Nanobody mutations against 2-isopropylmalate synthase

The starting design is a nanobody (VHH) of 123 residues that the modelling cannot place with confidence on its target, 2-isopropylmalate synthase from Schaalia cardiffensis. Every structure and binding verdict here is a prediction drawn from a modelled interface, not a measurement.

Target sequence, possibly one domain of the enzyme: MGSIAELLGYSLTSEEPEDTHTRAQEDSDRIRETAMAAVLDETPLEPEAARANLRLVEDLDLDDLVLYAIIARIEHELHIQIPDASIGEWTTMEDLLTGVEAATR

Starting nanobody: DVQLVESGGGLVQPGGSLRLSCAASGFTSSLYTKGWFRQAPGKEREFIGAINLLSGSTFYAVSVKGRFTISRDNSKNTLYLQMNSLRPEDTAVYYCAADEAYYISPDLPFAYWGQGTLVTVSS

In silico complex, binder last:
């Protein structure tokens, strides 16, 4: 960390912020991390290519089978149920993450 | 129509401090990677540092580590760069940049850029 070679390669490391978030914000971060892990585990998407504006169908080539595998994993890990009507409205990665978060409230 | 607007630039003496702000507007809730770059006259744009809001990680170029600090105020959609112990070689146009990447990678091309704010460090 901190070498010229690492700077040129953008390979950096840092600490977590010290200040605590509100409890609601910490729960939201954990929920989103869980959902992201499910997507990464069920698709060939590499973490460094994950972006909020990726489209689930057009960019990730998700069909309903893979999508509902991802959702089943999320529902199991978070002990929730996500309404089918909500899932049908998702078009992007951020829609999925936001929709999962909404389902936990 | 994401917009990033830097402010806080100006003339400062060597050894001084300055805080830059980057206000973001538009559809900004998915901009998880935010950073600062600078470009001195006649030189290539230089990475200063970045923060990734999903992971909580912050990163700094070696040339500024220990002197510059990135922070944020999410309620105001604002990123800050606190610059301490300024040197004449810190003179540059400073740019805020943002991207929808969830994770920082070595070759991340930031999608959104501000117009820049000039910082001059001179006696």

Numbering runs sequentially along each chain, without an antibody scheme. Residues belong to the nanobody unless identified as the target's. Each mutant is made from, and compared with, the template, meaning the best design so far.

1. What happens with Y32H in CDR1, plus S105D and P106K in CDR3? Prediction: The mutant ranks lower. It shrinks an aromatic ring, adds opposite charges side by side and removes a proline's restraint on the loop. Neither design has a dependable placement on the target, so contacts cannot explain the result.

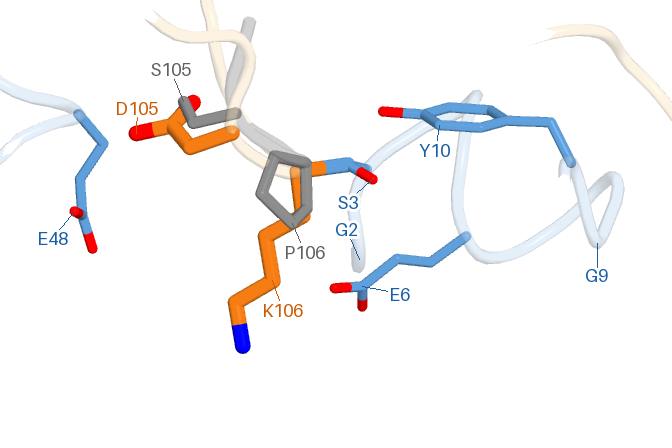
P106K and S105D near target G2, S3, E6 and E48, with old side chains in gray, new ones in orange and target residues in blue. Only one of the repeated predictions is pictured each time, with dashes for its possible hydrogen bonds; some don't hold up in repeat predictions, and the text doesn't count them.

2. How does S57T in CDR2 fare alongside A101L and L108W in CDR3? Prediction: The modelled interaction gets weaker. All three side chains grow, but the nanobody still finds no reliable position, leaving it unclear which addition is unwelcome. The starting design remains the template.

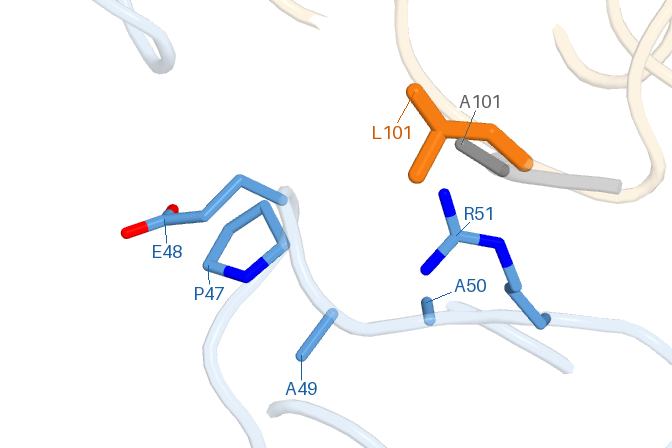
A101L beside the target stretch from P47 to R51.

3. What does Y102F do in CDR3? Prediction: The ranking is about the same, and the mutation is not kept. With the hydroxyl gone, however, a definite pose appears. F102 lies against target M36, A50, R51, A52, M93 and L97, a largely nonpolar patch, and its backbone hydrogen-bonds to that of target A50.

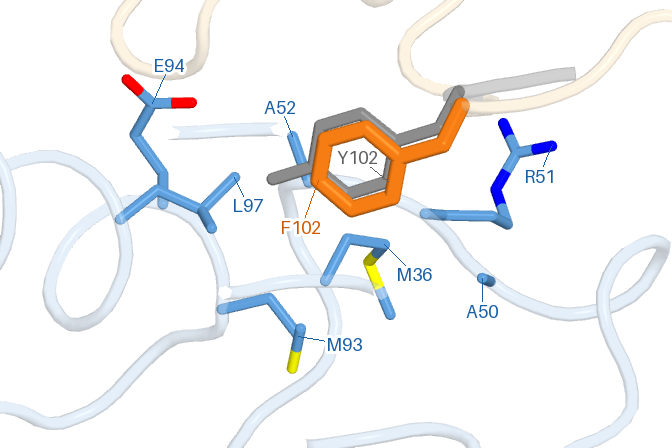
Y102F among target M36, A50, R51, A52, M93 and L97.

4. What if Y102F comes with its neighbor Y103L and with S57R in CDR2? Prediction: This combination ranks lower and is dropped. The pose seen with Y102F alone is no longer found with confidence. That suggests a cost from the new arginine, the loss of the ring at 103, or both.

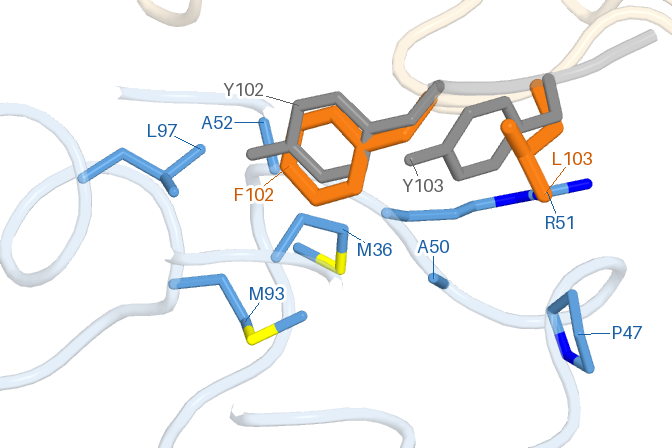
Y102F and Y103L with target M36, P47, A50, R51 and A52.

5. How does Y102I compare with the template? Prediction: The modelled interaction gets stronger, and this mutant becomes the template. Where the tyrosine design has no settled pose, I102 nestles against target M36, A50, R51 and A52, making a backbone hydrogen bond with target A50. Phenylalanine reaches more of this patch without improving the ranking, so a compact, branched hydrophobic shape may matter more than reach.

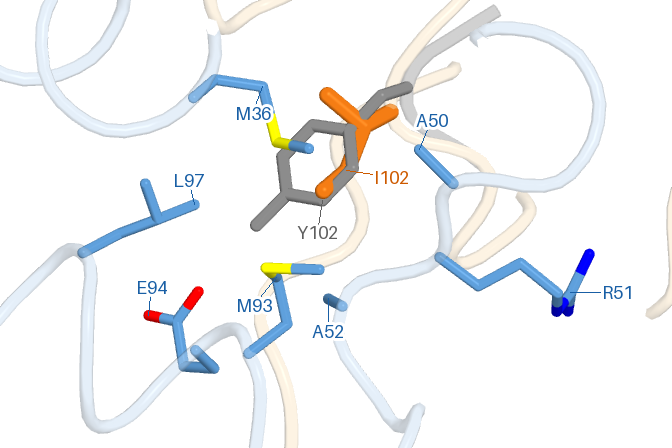
Y102I among target M36, A50, R51, A52, M93 and L97.

6. What follows from Y103F, I104L and P106G, all in CDR3? Prediction: The mutant ranks below the template. F103 keeps the tyrosine's contacts with target M36, L40, P47 and A50. Position 104 loses a faint contact with target I4, and position 106 no longer brushes target S3 and I4. Glycine may also loosen the loop, though the three effects cannot be separated.

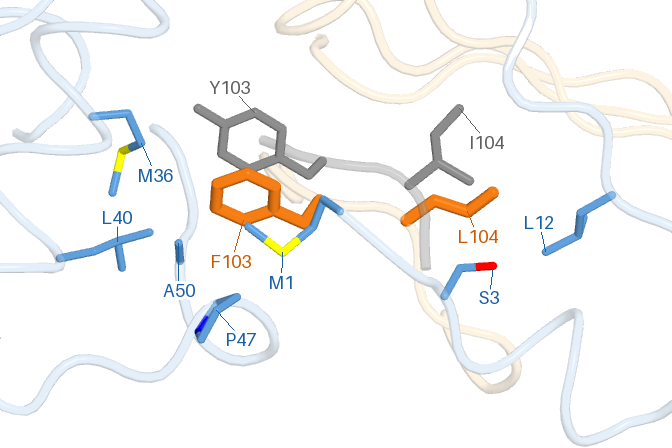
Y103F and I104L with target residues including M36, L40, P47 and A50.

7. What is the effect of N52S in CDR2? Prediction: It ranks higher and joins Y102I in the template. Neither side chain holds a contact with the target, but the nanobody shifts. Y60 meets target T13 and E100 hydrogen-bonds to target N53, while S30 loses its hydrogen bond to target E94 and E100 its salt bridge with target R51. The benefit appears indirect, perhaps because the smaller serine lets CDR2 settle differently.

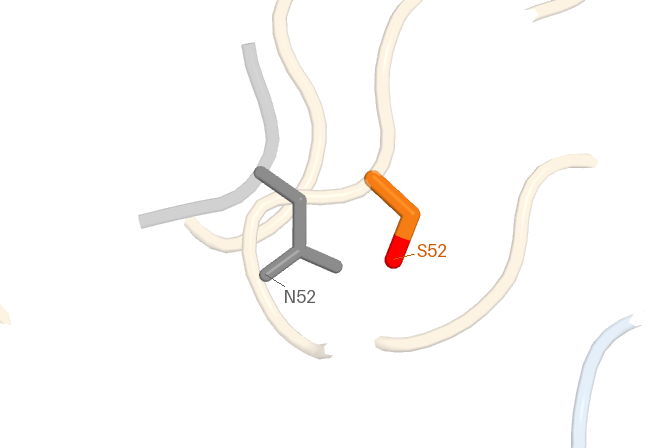
N52S, with no target residue close enough to be drawn.

8. Where does P109E in CDR3 leave the design? Prediction: The modelled interaction strengthens, so the mutation is carried forward. Proline has no lasting target contact, and glutamate only grazes target G2 and S3. As the pose adjusts, framework F37 and F47 reach target G2 and I4 respectively, and S29 hydrogen-bonds to target E94, although Y60 leaves target T13. Releasing the proline's constraint may help the framework meet the target's N-terminal segment.

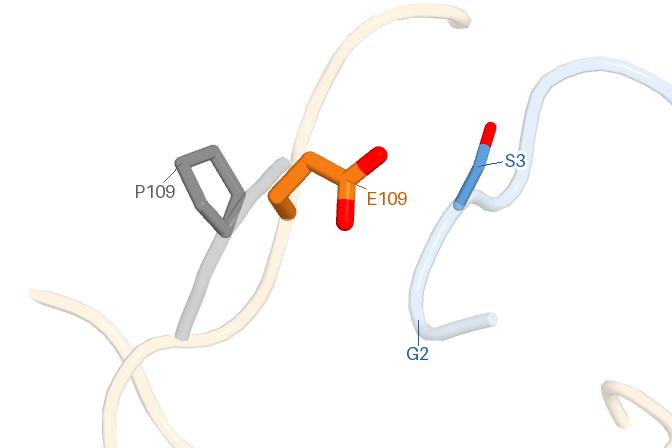
P109E next to target G2 and S3.

9. What comes of S55Y and F59I in CDR2 together with F110T in CDR3? Prediction: The mutant ranks far lower. Y55 rests against target E33, as serine does. I59 keeps target L12 but trades target L7 for S11, and T110 gives up the ring's light contact with target G2 and I4. The nanobody moves, separating F37 from target G2 and F47 from target I4 and L7. That lost packing is a plausible cause, but no single mutation can be blamed.

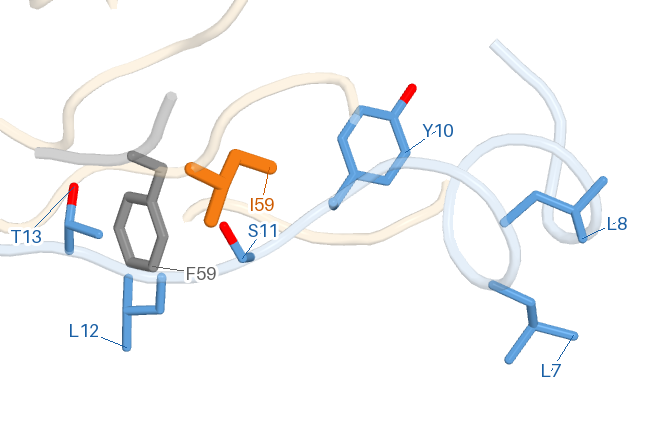
F59I near target L7, S11, L12 and T13.

10. How does the design respond to S105P in CDR3? Prediction: The modelled interaction weakens. Serine lightly touches target I4 and E48, whereas proline holds neither. In the altered pose P106 meets target E48, but the contacts that S29, F37 and F47 gained in mutant 8 disappear. A second consecutive proline may force the loop into a less suitable shape.

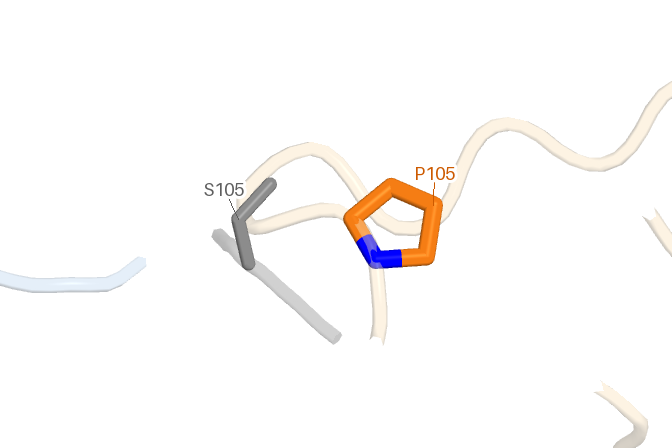
S105P, with the old binder laid onto the new pose and no target residue near enough to be drawn.

11. What does F59M change in CDR2? Prediction: The ranking holds roughly level, and the template stays. Phenylalanine contacts target L7 and L12, while the flexible methionine keeps only the latter. The hydrogen bond from S29 to target E94 also goes. An aromatic ring at 59 therefore seems dispensable.

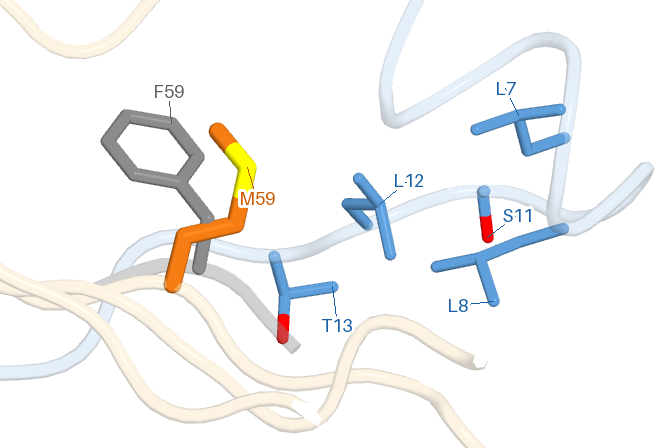
F59M beside target L7, L8, S11, L12 and T13.

12. What about S29N in CDR1? Prediction: The modelled interaction is essentially unchanged, and the mutation is not adopted. Serine's hydrogen bond to target E94 gives way to a glancing contact from the longer asparagine. As in the previous mutant, this bond appears to contribute little.

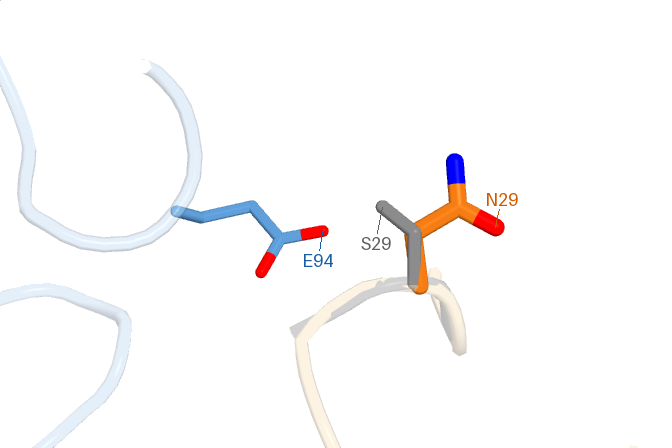
S29N next to target E94.

13. How do T58R in CDR2 and E100D and E109P in CDR3 act together? Prediction: They rank lower. R58 exchanges threonine's hydrogen bond to the target E15 backbone for contact with target P17, a salt bridge with target D19 and a hydrogen bond to target H21. D100 keeps the bonds to target A52 and N53 and adds a salt bridge with target R51. P109 loses touch with target G2 and S3, and the framework gains contacts at target Y10 and S11 while F37 and F47 leave target G2, I4 and L7. The new charge pairs apparently fail to offset that loss.

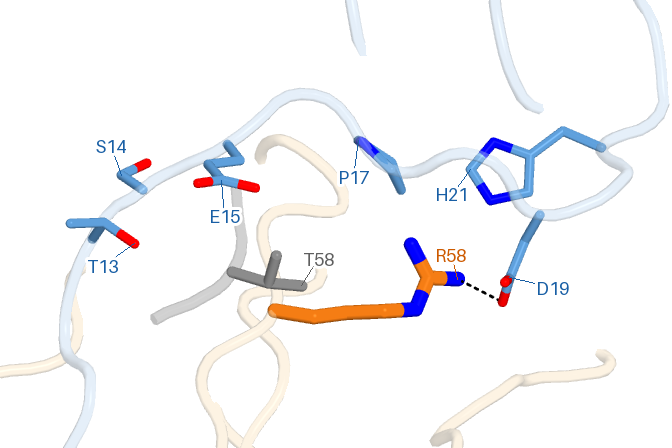
T58R with target E15, P17, D19 and H21.

14. What results from A101M in CDR3? Prediction: The modelled interaction gets weaker. Alanine just brushes target A50 and R51, while methionine lies along target E48, A49 and R51. Elsewhere, K65 parts from target T13 and L108 from target I4. Extra bulk here may improve local contact at the expense of the wider fit.

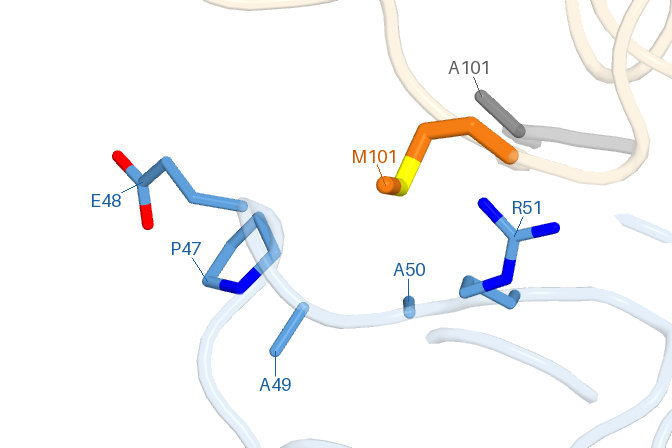
A101M beside the target stretch from P47 to R51.

15. What happens when each CDR changes, through F27H, L54E and E109T? Prediction: The design falls in rank. H27 gains a slight contact with target E94, T109 settles against target S3, and K65 loses target T13. L54 spans target R32, E33 and M36, but E54 retains only target E33, bringing negative charges together. Repulsion and lost hydrophobic contact could explain the drop, though L54E is not tested alone.

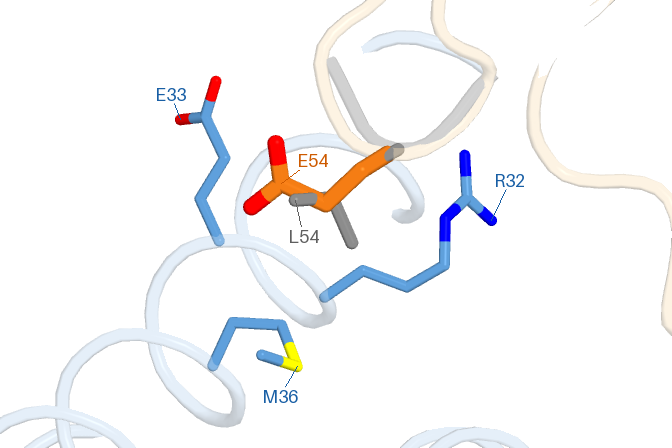
L54E with target R32, E33 and M36.

16. How does CDR3 take I102S, I104L and S105K? Prediction: The modelled interaction becomes far weaker, and no trustworthy pose remains. In the template, I102 occupies the patch around target M36 and A52, I104 leans on target I4, and S105 skims target I4 and E48. Small, polar serine is probably a poor match for that patch, consistent with mutant 5, but the other mutations may share responsibility.

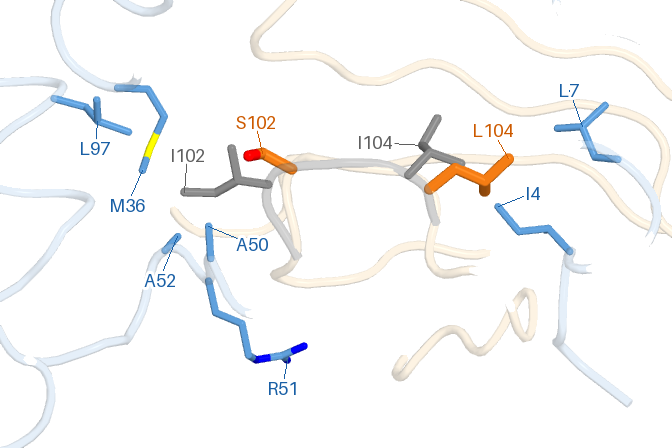
I102S and I104L, with the mutant laid onto the earlier design's pose, near target I4, L7, M36, A50 and A52.

17. What does S55Y do on its own? Prediction: It ranks lower than the template. Both serine and tyrosine sit against target E33, so the large ring brings CDR2 no new partner, and framework W113 loses its contact with target G2. The local contacts do not explain the decline, though the bulk may disturb how the nanobody sits.

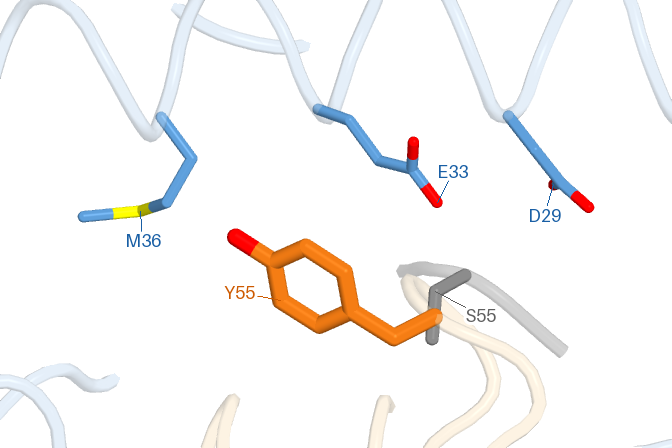
S55Y near target D29, E33 and M36.

18. What is the outcome of F110N in CDR3? Prediction: The modelled interaction gets much weaker. Phenylalanine only grazes target G2 and I4, yet with asparagine those contacts vanish, the pose changes, and F37 and F47 come away from target G2, I4 and L7. Mutant 9, also polar at 110, shows the same framework losses. F110 probably supports the hydrophobic surface that receives the target's N-terminal segment.

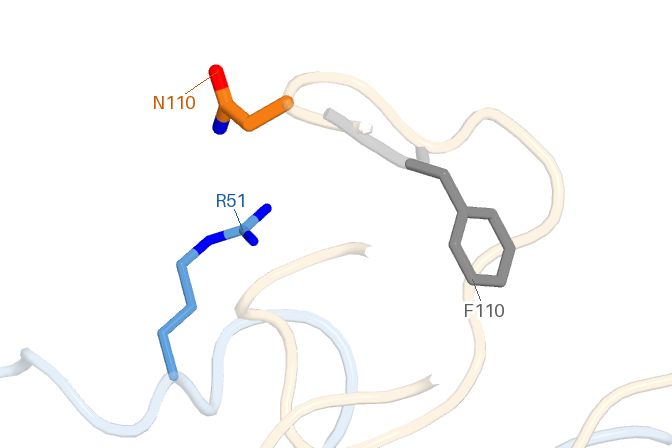
F110N, with the old binder laid onto the new pose and target R51 drawn.

19. How does S29N in CDR1 combine with S55D and F59M in CDR2? Prediction: The mutant ranks higher and becomes the template. N29 trades a hydrogen bond for a light touch on target E94, and M59 keeps target L12 but not L7. D55 stays against target E33, now with a like charge. Framework V62 gains packing and a backbone hydrogen bond with target S11, which may account for a gain that the local contacts do not explain. S29N and F59M are each neutral alone, so either S55D or the combination could be responsible.

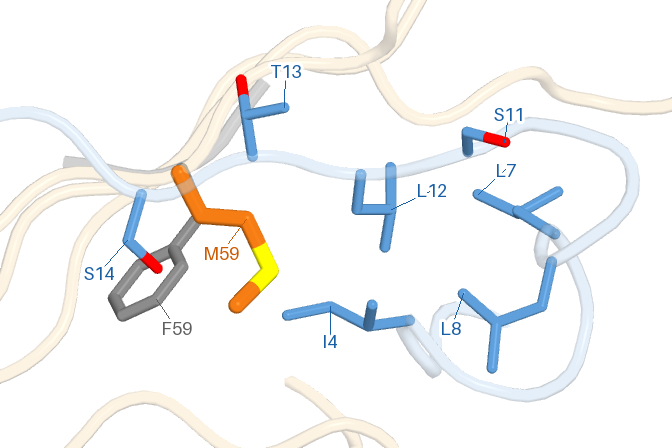
F59M with target residues including I4, L7, S11 and L12.

Mutant 19 is the best design overall, carrying S29N, N52S, S55D, F59M, Y102I and P109E. It ranks far above the start, and its interface is predicted with moderate confidence.

Final nanobody: DVQLVESGGGLVQPGGSLRLSCAASGFTNSLYTKGWFRQAPGKEREFIGAISLLDGSTMYAVSVKGRFTISRDNSKNTLYLQMNSLRPEDTAVYYCAADEAIYISPDLEFAYWGQGTLVTVSS

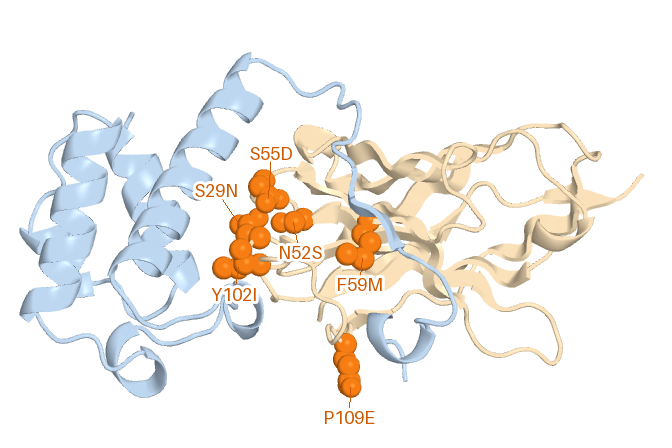
The whole final complex, with the target in pale blue, the binder in pale orange and side chains that differ from the start as orange spheres.

What does this target want from a binder? The predictions favor hydrophobic contact in two areas. Around target M36 and A50, branched isoleucine does best among the residues tried at 102, with Y103 and L54 covering the adjoining surface. At the target's N-terminal segment, aromatic F37, F47, F110 and W113 between them meet target G2, I4, L7 and L12. Keeping phenylalanine at 110 appears especially valuable, while 59 accepts either phenylalanine or methionine.

Polar contacts complete the modelled interface. T58, Y60 and V62 pair backbone to backbone with target E15, T13 and S11, while K65, R72 and D99 form salt bridges with target E15, D29 and R51. Y32 hydrogen-bonds to target R32 and E94, and E100 to target A52 and N53. Serine at 52 and glutamate at 109 are also favored, apparently through their influence on the pose.

The predictions argue against proline at 105 or 109, methionine at 101, tyrosine at 55 and a small polar residue at 110. Serine at 102 and glutamate at 54 look unfavorable too, though only combined mutants implicate them. Overall, they favor preserving both hydrophobic areas over adding salt bridges or bulk that displace them.